# Side-chain preferences of a minibinder against glycine cleavage system H protein

The target is a bacterial glycine cleavage system H protein, the lipoyl-bearing carrier that shuttles reaction intermediates between the enzymes that break down glycine.

Target sequence: MSELRFTEDHEWLRTEADGSVTVGITAFAQNALGDVVYVQLPELQRYEQGAEASTVESVKAASGVYMPLTGEVVAVNQQLEGNPELVNEDPLGEGWFFRFIPADADAVAALLDQDAYDRLIKANADA

The binding site spans several strands, their adjoining loops and a short helical patch, and it mixes exposed hydrophobic side chains with acidic ones. An 84-residue minibinder meets this surface mainly through four strands. All structures and binding effects described here are computed, and none has been measured.

Starting binder sequence: SAEAEFRRYRAEALAAGHRVAVFPARDDGQRYLVLVIKYYFYRRVDGEPALFVGYTLVFLNLDLPEIFVRSRARILRRRAWSRR

In silico complex, binder last:
């Protein structure tokens, strides 16, 4: 099982073997958005935690993708520019958004694990 | 017409040298064409030139028909402070 981490803004993080971290949006988030028509990918630069690194647009809504931890974006998923539907079809795989090097590698472990994220989205559905 | 207005947005974006793409989409059982316009521009912020990136999405609902538009722009950080 992969050790995904999550944010309260419905981003997932996967730590890669080289220590970089891949980021996308959760299945819950893409389902709430509906058909994704455009993704504004981040620039290859440093972002502070909470900065709006990317934006996702559907017919019904626009949503931010926020930098989960301070760090440097080193790669983006260029496929999303011509194939934004990948966000809906494979949100945890080919629908990834960007990859970054966190300024503090230990900070990833403080984010929500799967159980905590599942409780978060259950609480939001009950509200 | 909504279709004519959609075509005008595309023509104006192309004339301005912007990158454009058109995608089909669905929402709530209705069909759309979505024109995506991505562009870069400079504006002064506190007397300093800054590079911005933006996009405009033009949605043509094929079933009603009608058009609506969403736009967003944000500042990009220039390499090591823009004046160098």
């Amino acid at each position: 099982m992969s050790e995904l981490r999550f944010t309260e803004d419905h981003e997932w993080l996967r730590t890669e073997a080289d220590g970089s971290v891949t980021v996308g949006i959760t299945a819950f988030a893409q389902n709430a958005l509906g058909d994704v028509v455009y993704v504004q990918l981040p620039e290859l630069q440093r972002y502070e935690q909470g900065a709006e690194a990317s934006t996702v647009e559907s017919v019904k809504a626009a949503s931010g993708v926020y930098m989960p931890l301070t760090g440097e974006v080193v790669a983006v998923n260029q496929q999303l520019e011509g194939n934004p539907e990948l966000v809906n079809e494979d949100p945890l795989g080919e629908g990834w958004f960007f990859r970054f090097i966190p300024a503090d590698a230990d900070a990833v472990a403080a984010l929500l694990d799967q159980d905590a994220y599942d409780r978060l989205i259950k609480a939001n559905a009950d509200a | 017409s909504a279709e004519a207005e959609f075509r005008r947005y595309r023509a104006e974006a192309l004339a301005a040298g912007h990158r454009v793409a058109v995608f089909p989409a669905r929402d709530d059982g209705q069909r759309y064409l979505v024109l995506v316009i991505k562009y870069y521009f400079y504006r002064r912020v506190d007397g300093e030139p800054a590079l911005f990136v933006g996009y405009t999405l033009v949605f043509l609902n094929l079933d009603l028909p009608e058009i609506f538009v969403r736009s967003r722009a944000r500042i990009l950080r220039r390499r090591a402070w823009s004046r160098r």

Target V37, Y38 and V59 form a hydrophobic patch, covered by binder Y32, V34, V36, L57 and F59. Target E43, E52 and E57 face the binder's third and fourth strands and the loop beyond, while the helical patch, including E81 and E85, lies toward the first two strands. Each variant is made from and compared with the current lead, the best design so far, which is initially the starting binder.

## The end of the fourth strand and the hydrophobic patch

The first variant combines R74->K and L76->F. Binder R74, on the fourth strand, rests against target Q40 and hydrogen-bonds to the backbone of L41 and A53, while binder L76, in a loop, contacts target E43. Upon these mutations, the complex is predicted to form about as readily, and the current lead stays. K74 only grazes the target, F76 keeps the E43 contact, and binder R72 gains a hydrogen bond to target T55. The bonds made by R74 may be dispensable, or the other changes may offset their loss.

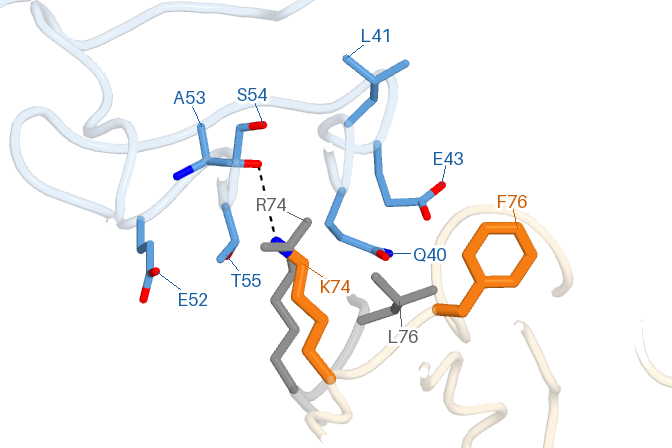
R74->K and L76->F near target Q40, L41, E43 and A53, with old side chains in gray, new ones in orange and target residues in blue. Throughout, dashed lines are the polar contacts of just the one model drawn; the description keeps to bonds found in a majority of the models.

F59->N alters a third-strand phenylalanine that lies against target V37, S58 and V59. The predicted effect is unfavorable for binding. The asparagine scarcely reaches V59, and contacts from binder Y55 to target Q40 and from binder L57 to target Y38 also disappear. A small polar amide probably cannot cover this nonpolar surface or support its neighbors as the ring does.

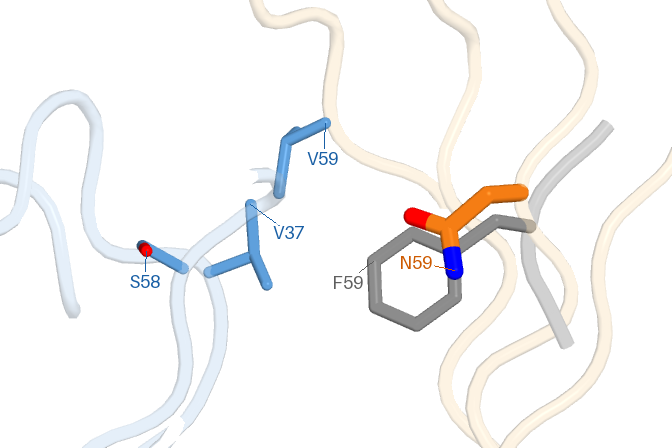
F59->N beside target V37, S58 and V59.

On the same strand, L57->M replaces a leucine in contact with target Y38 and E57. It seems from the prediction that this variant binds far less strongly than the current lead. No reliable bound arrangement emerges, so its contacts cannot be read. Because methionine is also hydrophobic, the result suggests that the branched, less flexible shape of leucine matters here.

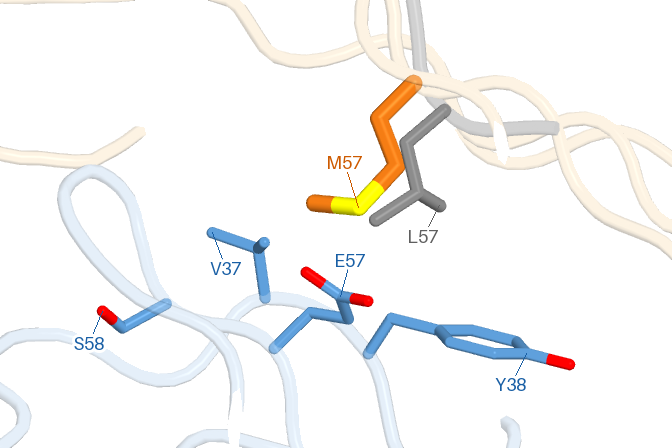
L57->M with target V37, Y38, E57 and S58.

## The first and second strands

A25->V enlarges a first-strand residue that makes only glancing contact with target D35, V37 and V59. The binder carrying it is predicted to fall far short of the current lead in binding. Its placement on the target becomes uncertain. One possibility is that the space around the alanine is too tight for the extra methyl groups of valine.

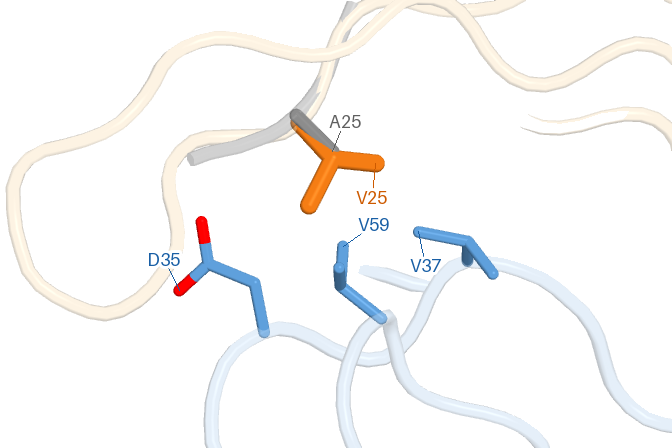
A25->V, laid onto the earlier design's pose, near target D35, V37 and V59.

The next variant pairs R26->E with K38->R. Binder R26 makes a backbone hydrogen bond to target D35, and binder K38, on the second strand, forms a salt bridge with target E81. With both mutations, the modelled complex forms far less readily, and no dependable geometry is found. A glutamate near D35 could be repelled, but the effects of the two mutations cannot be separated.

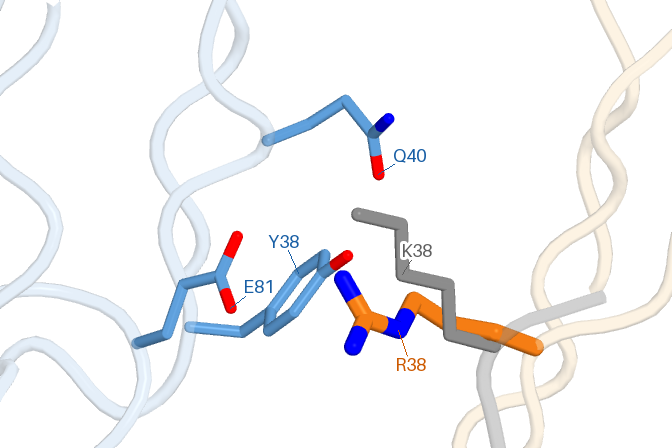
K38->R, superimposed on the earlier design's pose, with target Y38, Q40 and E81.

## The outer strands and their acidic partners

R72->W exchanges a fourth-strand arginine that forms a salt bridge with target E52. Its computed effect on binding is strongly unfavorable, and the binder has no well-defined position on the target. Tryptophan cannot supply the charge pairing, and its rigid bulk may also be hard to accommodate.

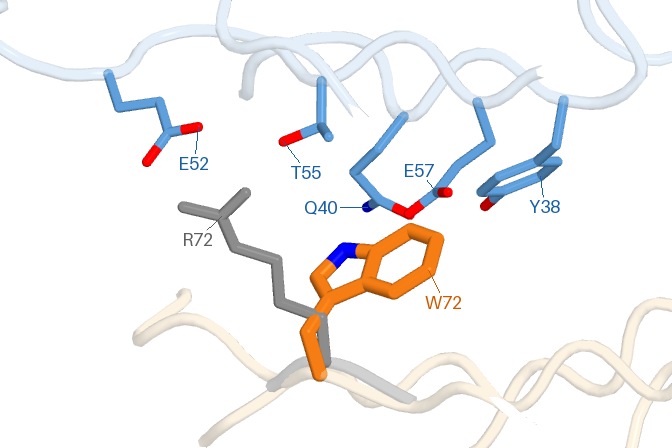
R72->W, laid onto the earlier design's pose, near target Q40, E52, T55 and E57.

R26->V changes, this time alone, the first-strand residue whose backbone bonds to target D35. This variant appears in the calculation to bind far less strongly than the current lead, and it cannot be placed with confidence. The backbone bond does not explain this, since valine could make it too. Both replacements tried here remove a positive charge near an acidic target, which may be the common cause.

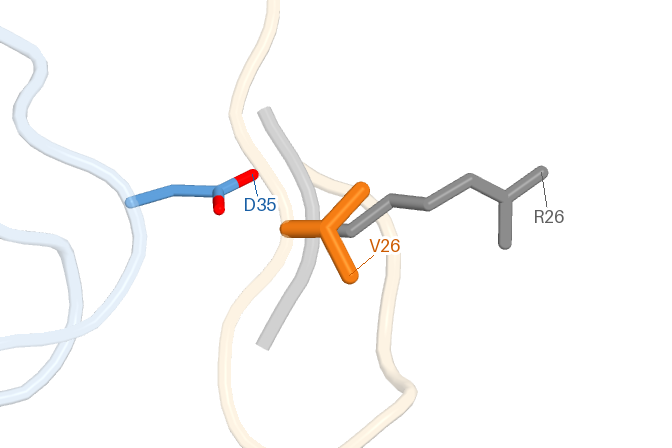
R26->V, set onto the earlier design's pose, beside target D35.

R70->M replaces a fourth-strand arginine that pairs with target E57 and hydrogen-bonds to the backbone of S58, V59 and A61. The resulting binder is predicted to underperform the current lead by a wide margin, with no trustworthy pose. Methionine retains much of the length but has neither charge nor side-chain hydrogen-bond donors, which points to the guanidinium group as the important feature.

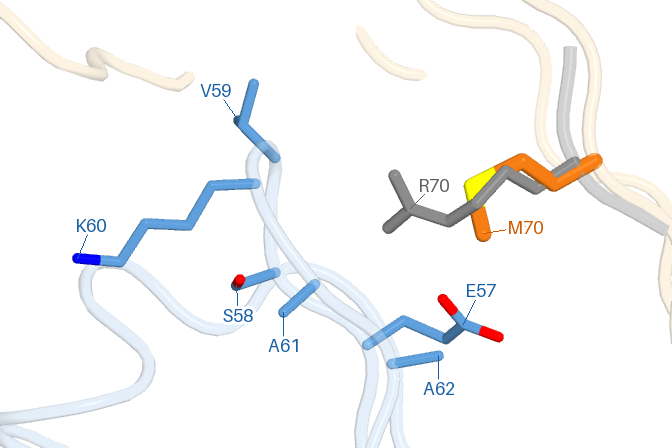
R70->M, laid onto the earlier design's pose, with target E57, S58, V59 and A61.

R72->N puts a short, neutral amide in place of the arginine paired with target E52. Upon this mutation, the complex is expected to form less readily. N72 makes no persistent contact with the target, consistent with a need for reach and charge. The penalty is smaller than with tryptophan, perhaps because asparagine adds no bulk.

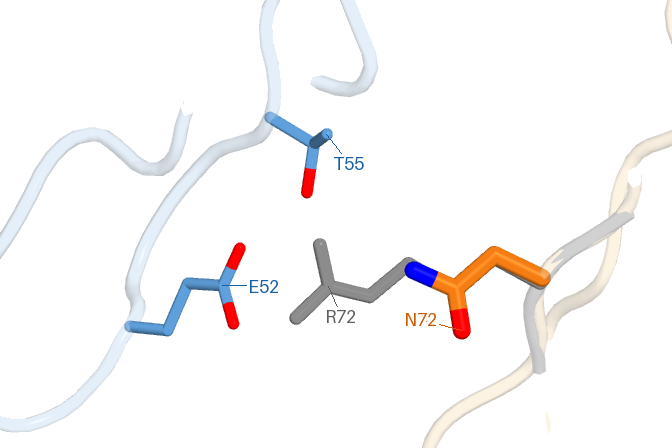
R72->N near target E52 and T55.

V53->R and R70->W are introduced together. Binder V53, on the third strand, only brushes target Q40, whereas R70 holds target E57 and the backbone following it. The predicted effect is strongly unfavorable for binding, and the bound arrangement is unresolved. Given the methionine result, losing R70 could be explanation enough, and the contribution of R53 remains unknown.

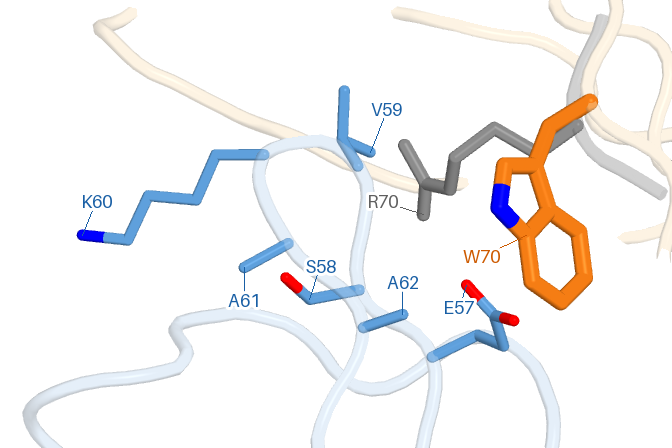
R70->W, superimposed on the earlier design's pose, beside target residues E57 through A62.

## Around target E57 and E52

Y55->R changes a third-strand tyrosine that lies against target Y38, Q40 and E57 and hydrogen-bonds to E57. It seems from the prediction that this variant binds more strongly, and it becomes the current lead. R55 keeps contact with Y38 and forms a salt bridge with E57, although binder R70 loses its hydrogen bond to target A61. The added charge pairing plausibly accounts for the gain, with the arginine's aliphatic stem standing in for part of the ring.

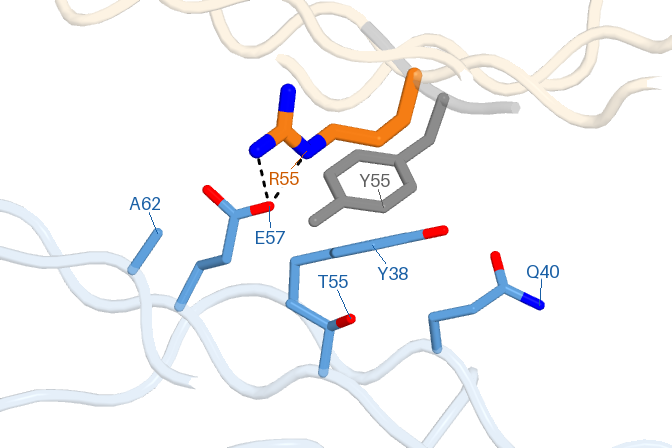
Y55->R with target Y38, Q40 and E57.

R70->M is now made alongside R55, in a design where R70 still pairs with target E57 and bonds to the backbone of S58 and V59. This binder falls far below the current lead in predicted binding, and its pose is unreliable. A second arginine at E57 apparently cannot substitute for R70, possibly because it does not supply those backbone hydrogen bonds.

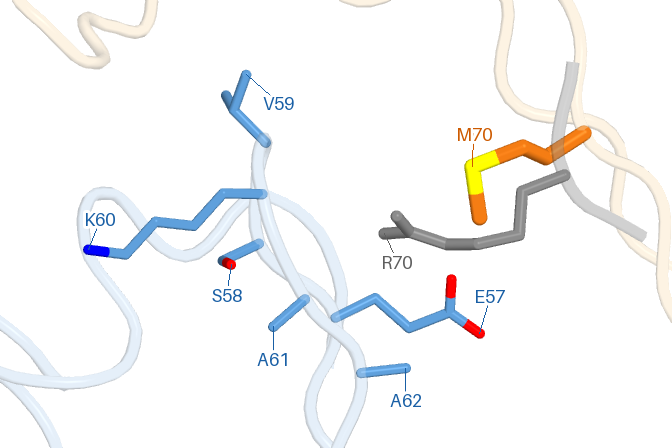
R70->M beside target E57, S58 and V59.

R72->V substitutes a small hydrophobic residue for the salt-bridge partner of target E52. With valine here, the computed complex forms less readily. V72 has no lasting target contact, and binder F23 also loses touch with target G82. As with asparagine and tryptophan, the missing charge pair is a likely cause.

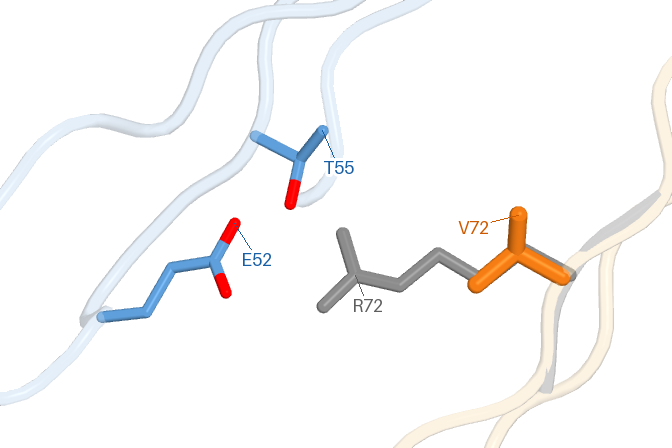
R72->V near target E52 and T55.

## The helical patch and the third strand

F23->R replaces a first-strand phenylalanine that, in the current lead, sits against target G82 and P84. The predicted effect is favorable for binding, and this variant, carrying R23 and R55, becomes the current lead. R23 lies along target V37 and P84, hydrogen-bonds to the backbone of G82 and forms a salt bridge with E85. Arginine seems to preserve nonpolar contact while adding polar interactions that a phenyl ring cannot make.

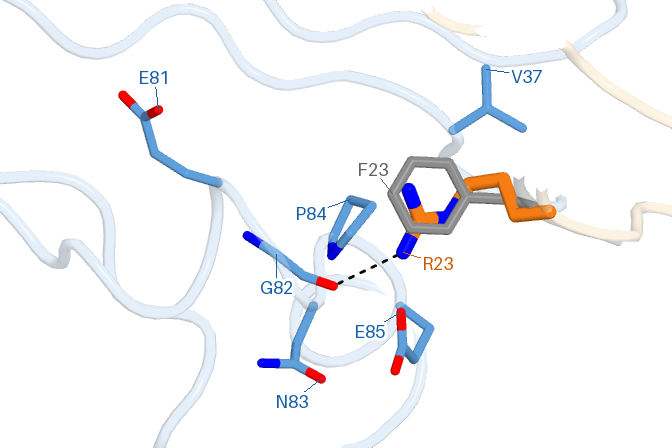
F23->R with target V37, G82, P84 and E85.

V53->E is combined with R55->Y, which restores the starting tyrosine. Beforehand, binder V53 contacts target Q40, and R55 touches target Y38 and pairs with E57. The variant appears in the model to bind more strongly, and both mutations pass into the current lead.

Y55 recovers its contacts with target Y38, Q40 and E57, including the hydrogen bond. Binder F59 gains contact with target V37 and S58, and binder R70 with target A61. Against this, E53 sits near the like-charged target E43, binder R77 loses its salt bridge to E43, and binder R74 loses hydrogen bonds to the backbone of target E52 and A53. Closer central packing may outweigh these costs, but the contacts do not clearly explain the gain, and neither mutation can be credited alone. Since arginine was preferred at position 55 earlier, the better choice may depend on the surrounding residues.

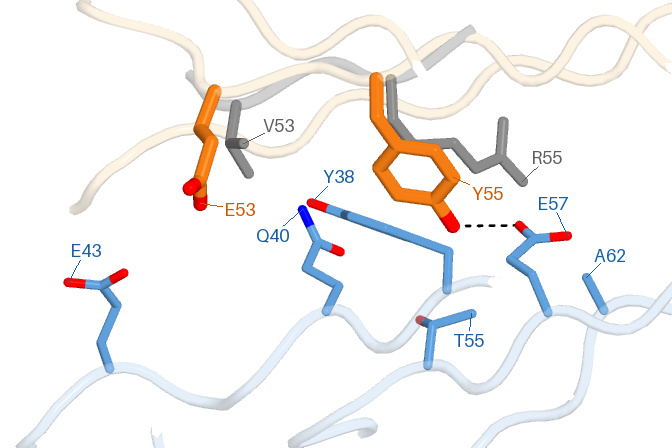
R55->Y and V53->E near target Y38, Q40, E43 and E57.

## The fourth strand and the target's V59 loop

R70->N and R72->H change two arginines together. Binder R70 engages target E57 and the backbone of S58, V59 and A61, while binder R72 pairs with target E52 and touches T55. The binder carrying both mutations is predicted to perform far worse than the current lead. N70 retains a hydrogen bond to E57, and H72 merely skims target Q40. Loss of the salt bridges and backbone bonds probably explains why these shorter polar residues are poor substitutes.

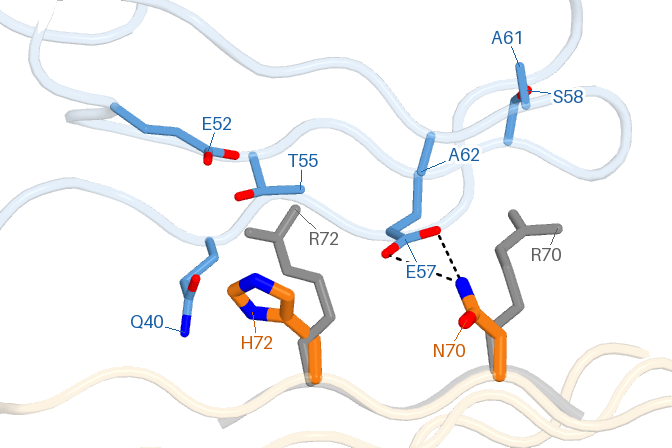
R70->N and R72->H with target Q40, E52, T55, E57 and A61.

F68->V shrinks a fourth-strand residue in marginal contact with target V59. Upon this mutation, the complex is predicted to form about as readily, so the current lead is kept. V68 makes no sustained target contact, while a salt bridge appears elsewhere between binder R19 and target E81. The ring probably contributes little to the interface.

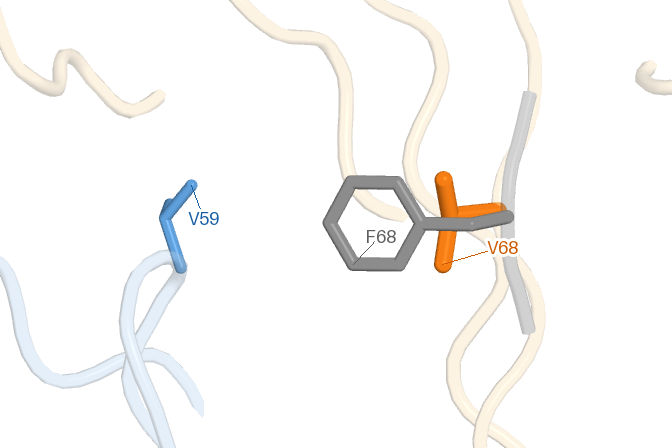
F68->V beside target V59.

F68->R places a positive charge at the same position, where the phenylalanine just reaches target V59. The computed effect is roughly neutral for binding, and the mutation is not carried forward. R68 hydrogen-bonds to the backbone of V59, and binder D28 gains a salt bridge with target K60. Such peripheral interactions may do little more than repay the cost of displacing water.

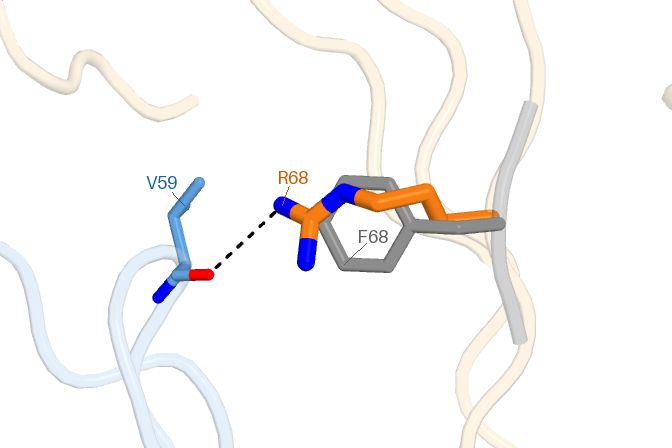
F68->R beside target V59.

## The interface as a whole

The best design overall is the variant produced by V53->E and R55->Y. With position 55 back to tyrosine, it differs from the start only by F23->R and V53->E. It is predicted to bind far better than the starting binder, and its interface is modelled with confidence.

Final binder sequence: SAEAEFRRYRAEALAAGHRVAVRPARDDGQRYLVLVIKYYFYRRVDGEPALFEGYTLVFLNLDLPEIFVRSRARILRRRAWSRR

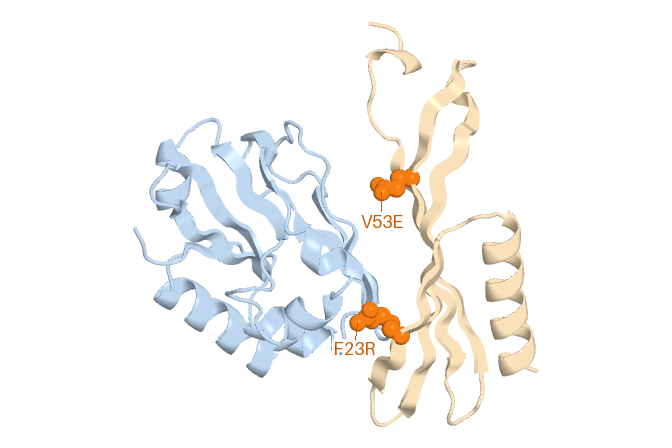
The whole final complex, with the target in pale blue, the binder in pale orange and the side chains that differ from the start as orange spheres.

The predictions favor a closely fitted hydrophobic center bordered by long, positively charged side chains. In the center, binder L57 and F59 cover target V37, Y38 and V59, accompanied by binder Y32, V34 and V36, which were not varied. At the border, the preferred residues are arginine at binder position 70 for target E57 and the adjoining backbone, at 72 for E52, and at 23 for P84 and E85. Position 55 suits a side chain that both lies against target Y38 and bonds to E57, and the best design uses tyrosine there, together with E53. Binder positions 68, 74 and 76 tolerate the mutations tried.

The predictions argue against replacing binder R26, R70 or R72, enlarging A25, or putting a small polar residue at position 59. Even methionine in place of L57 is strongly disfavored, so the center appears to require a matching shape as well as hydrophobicity.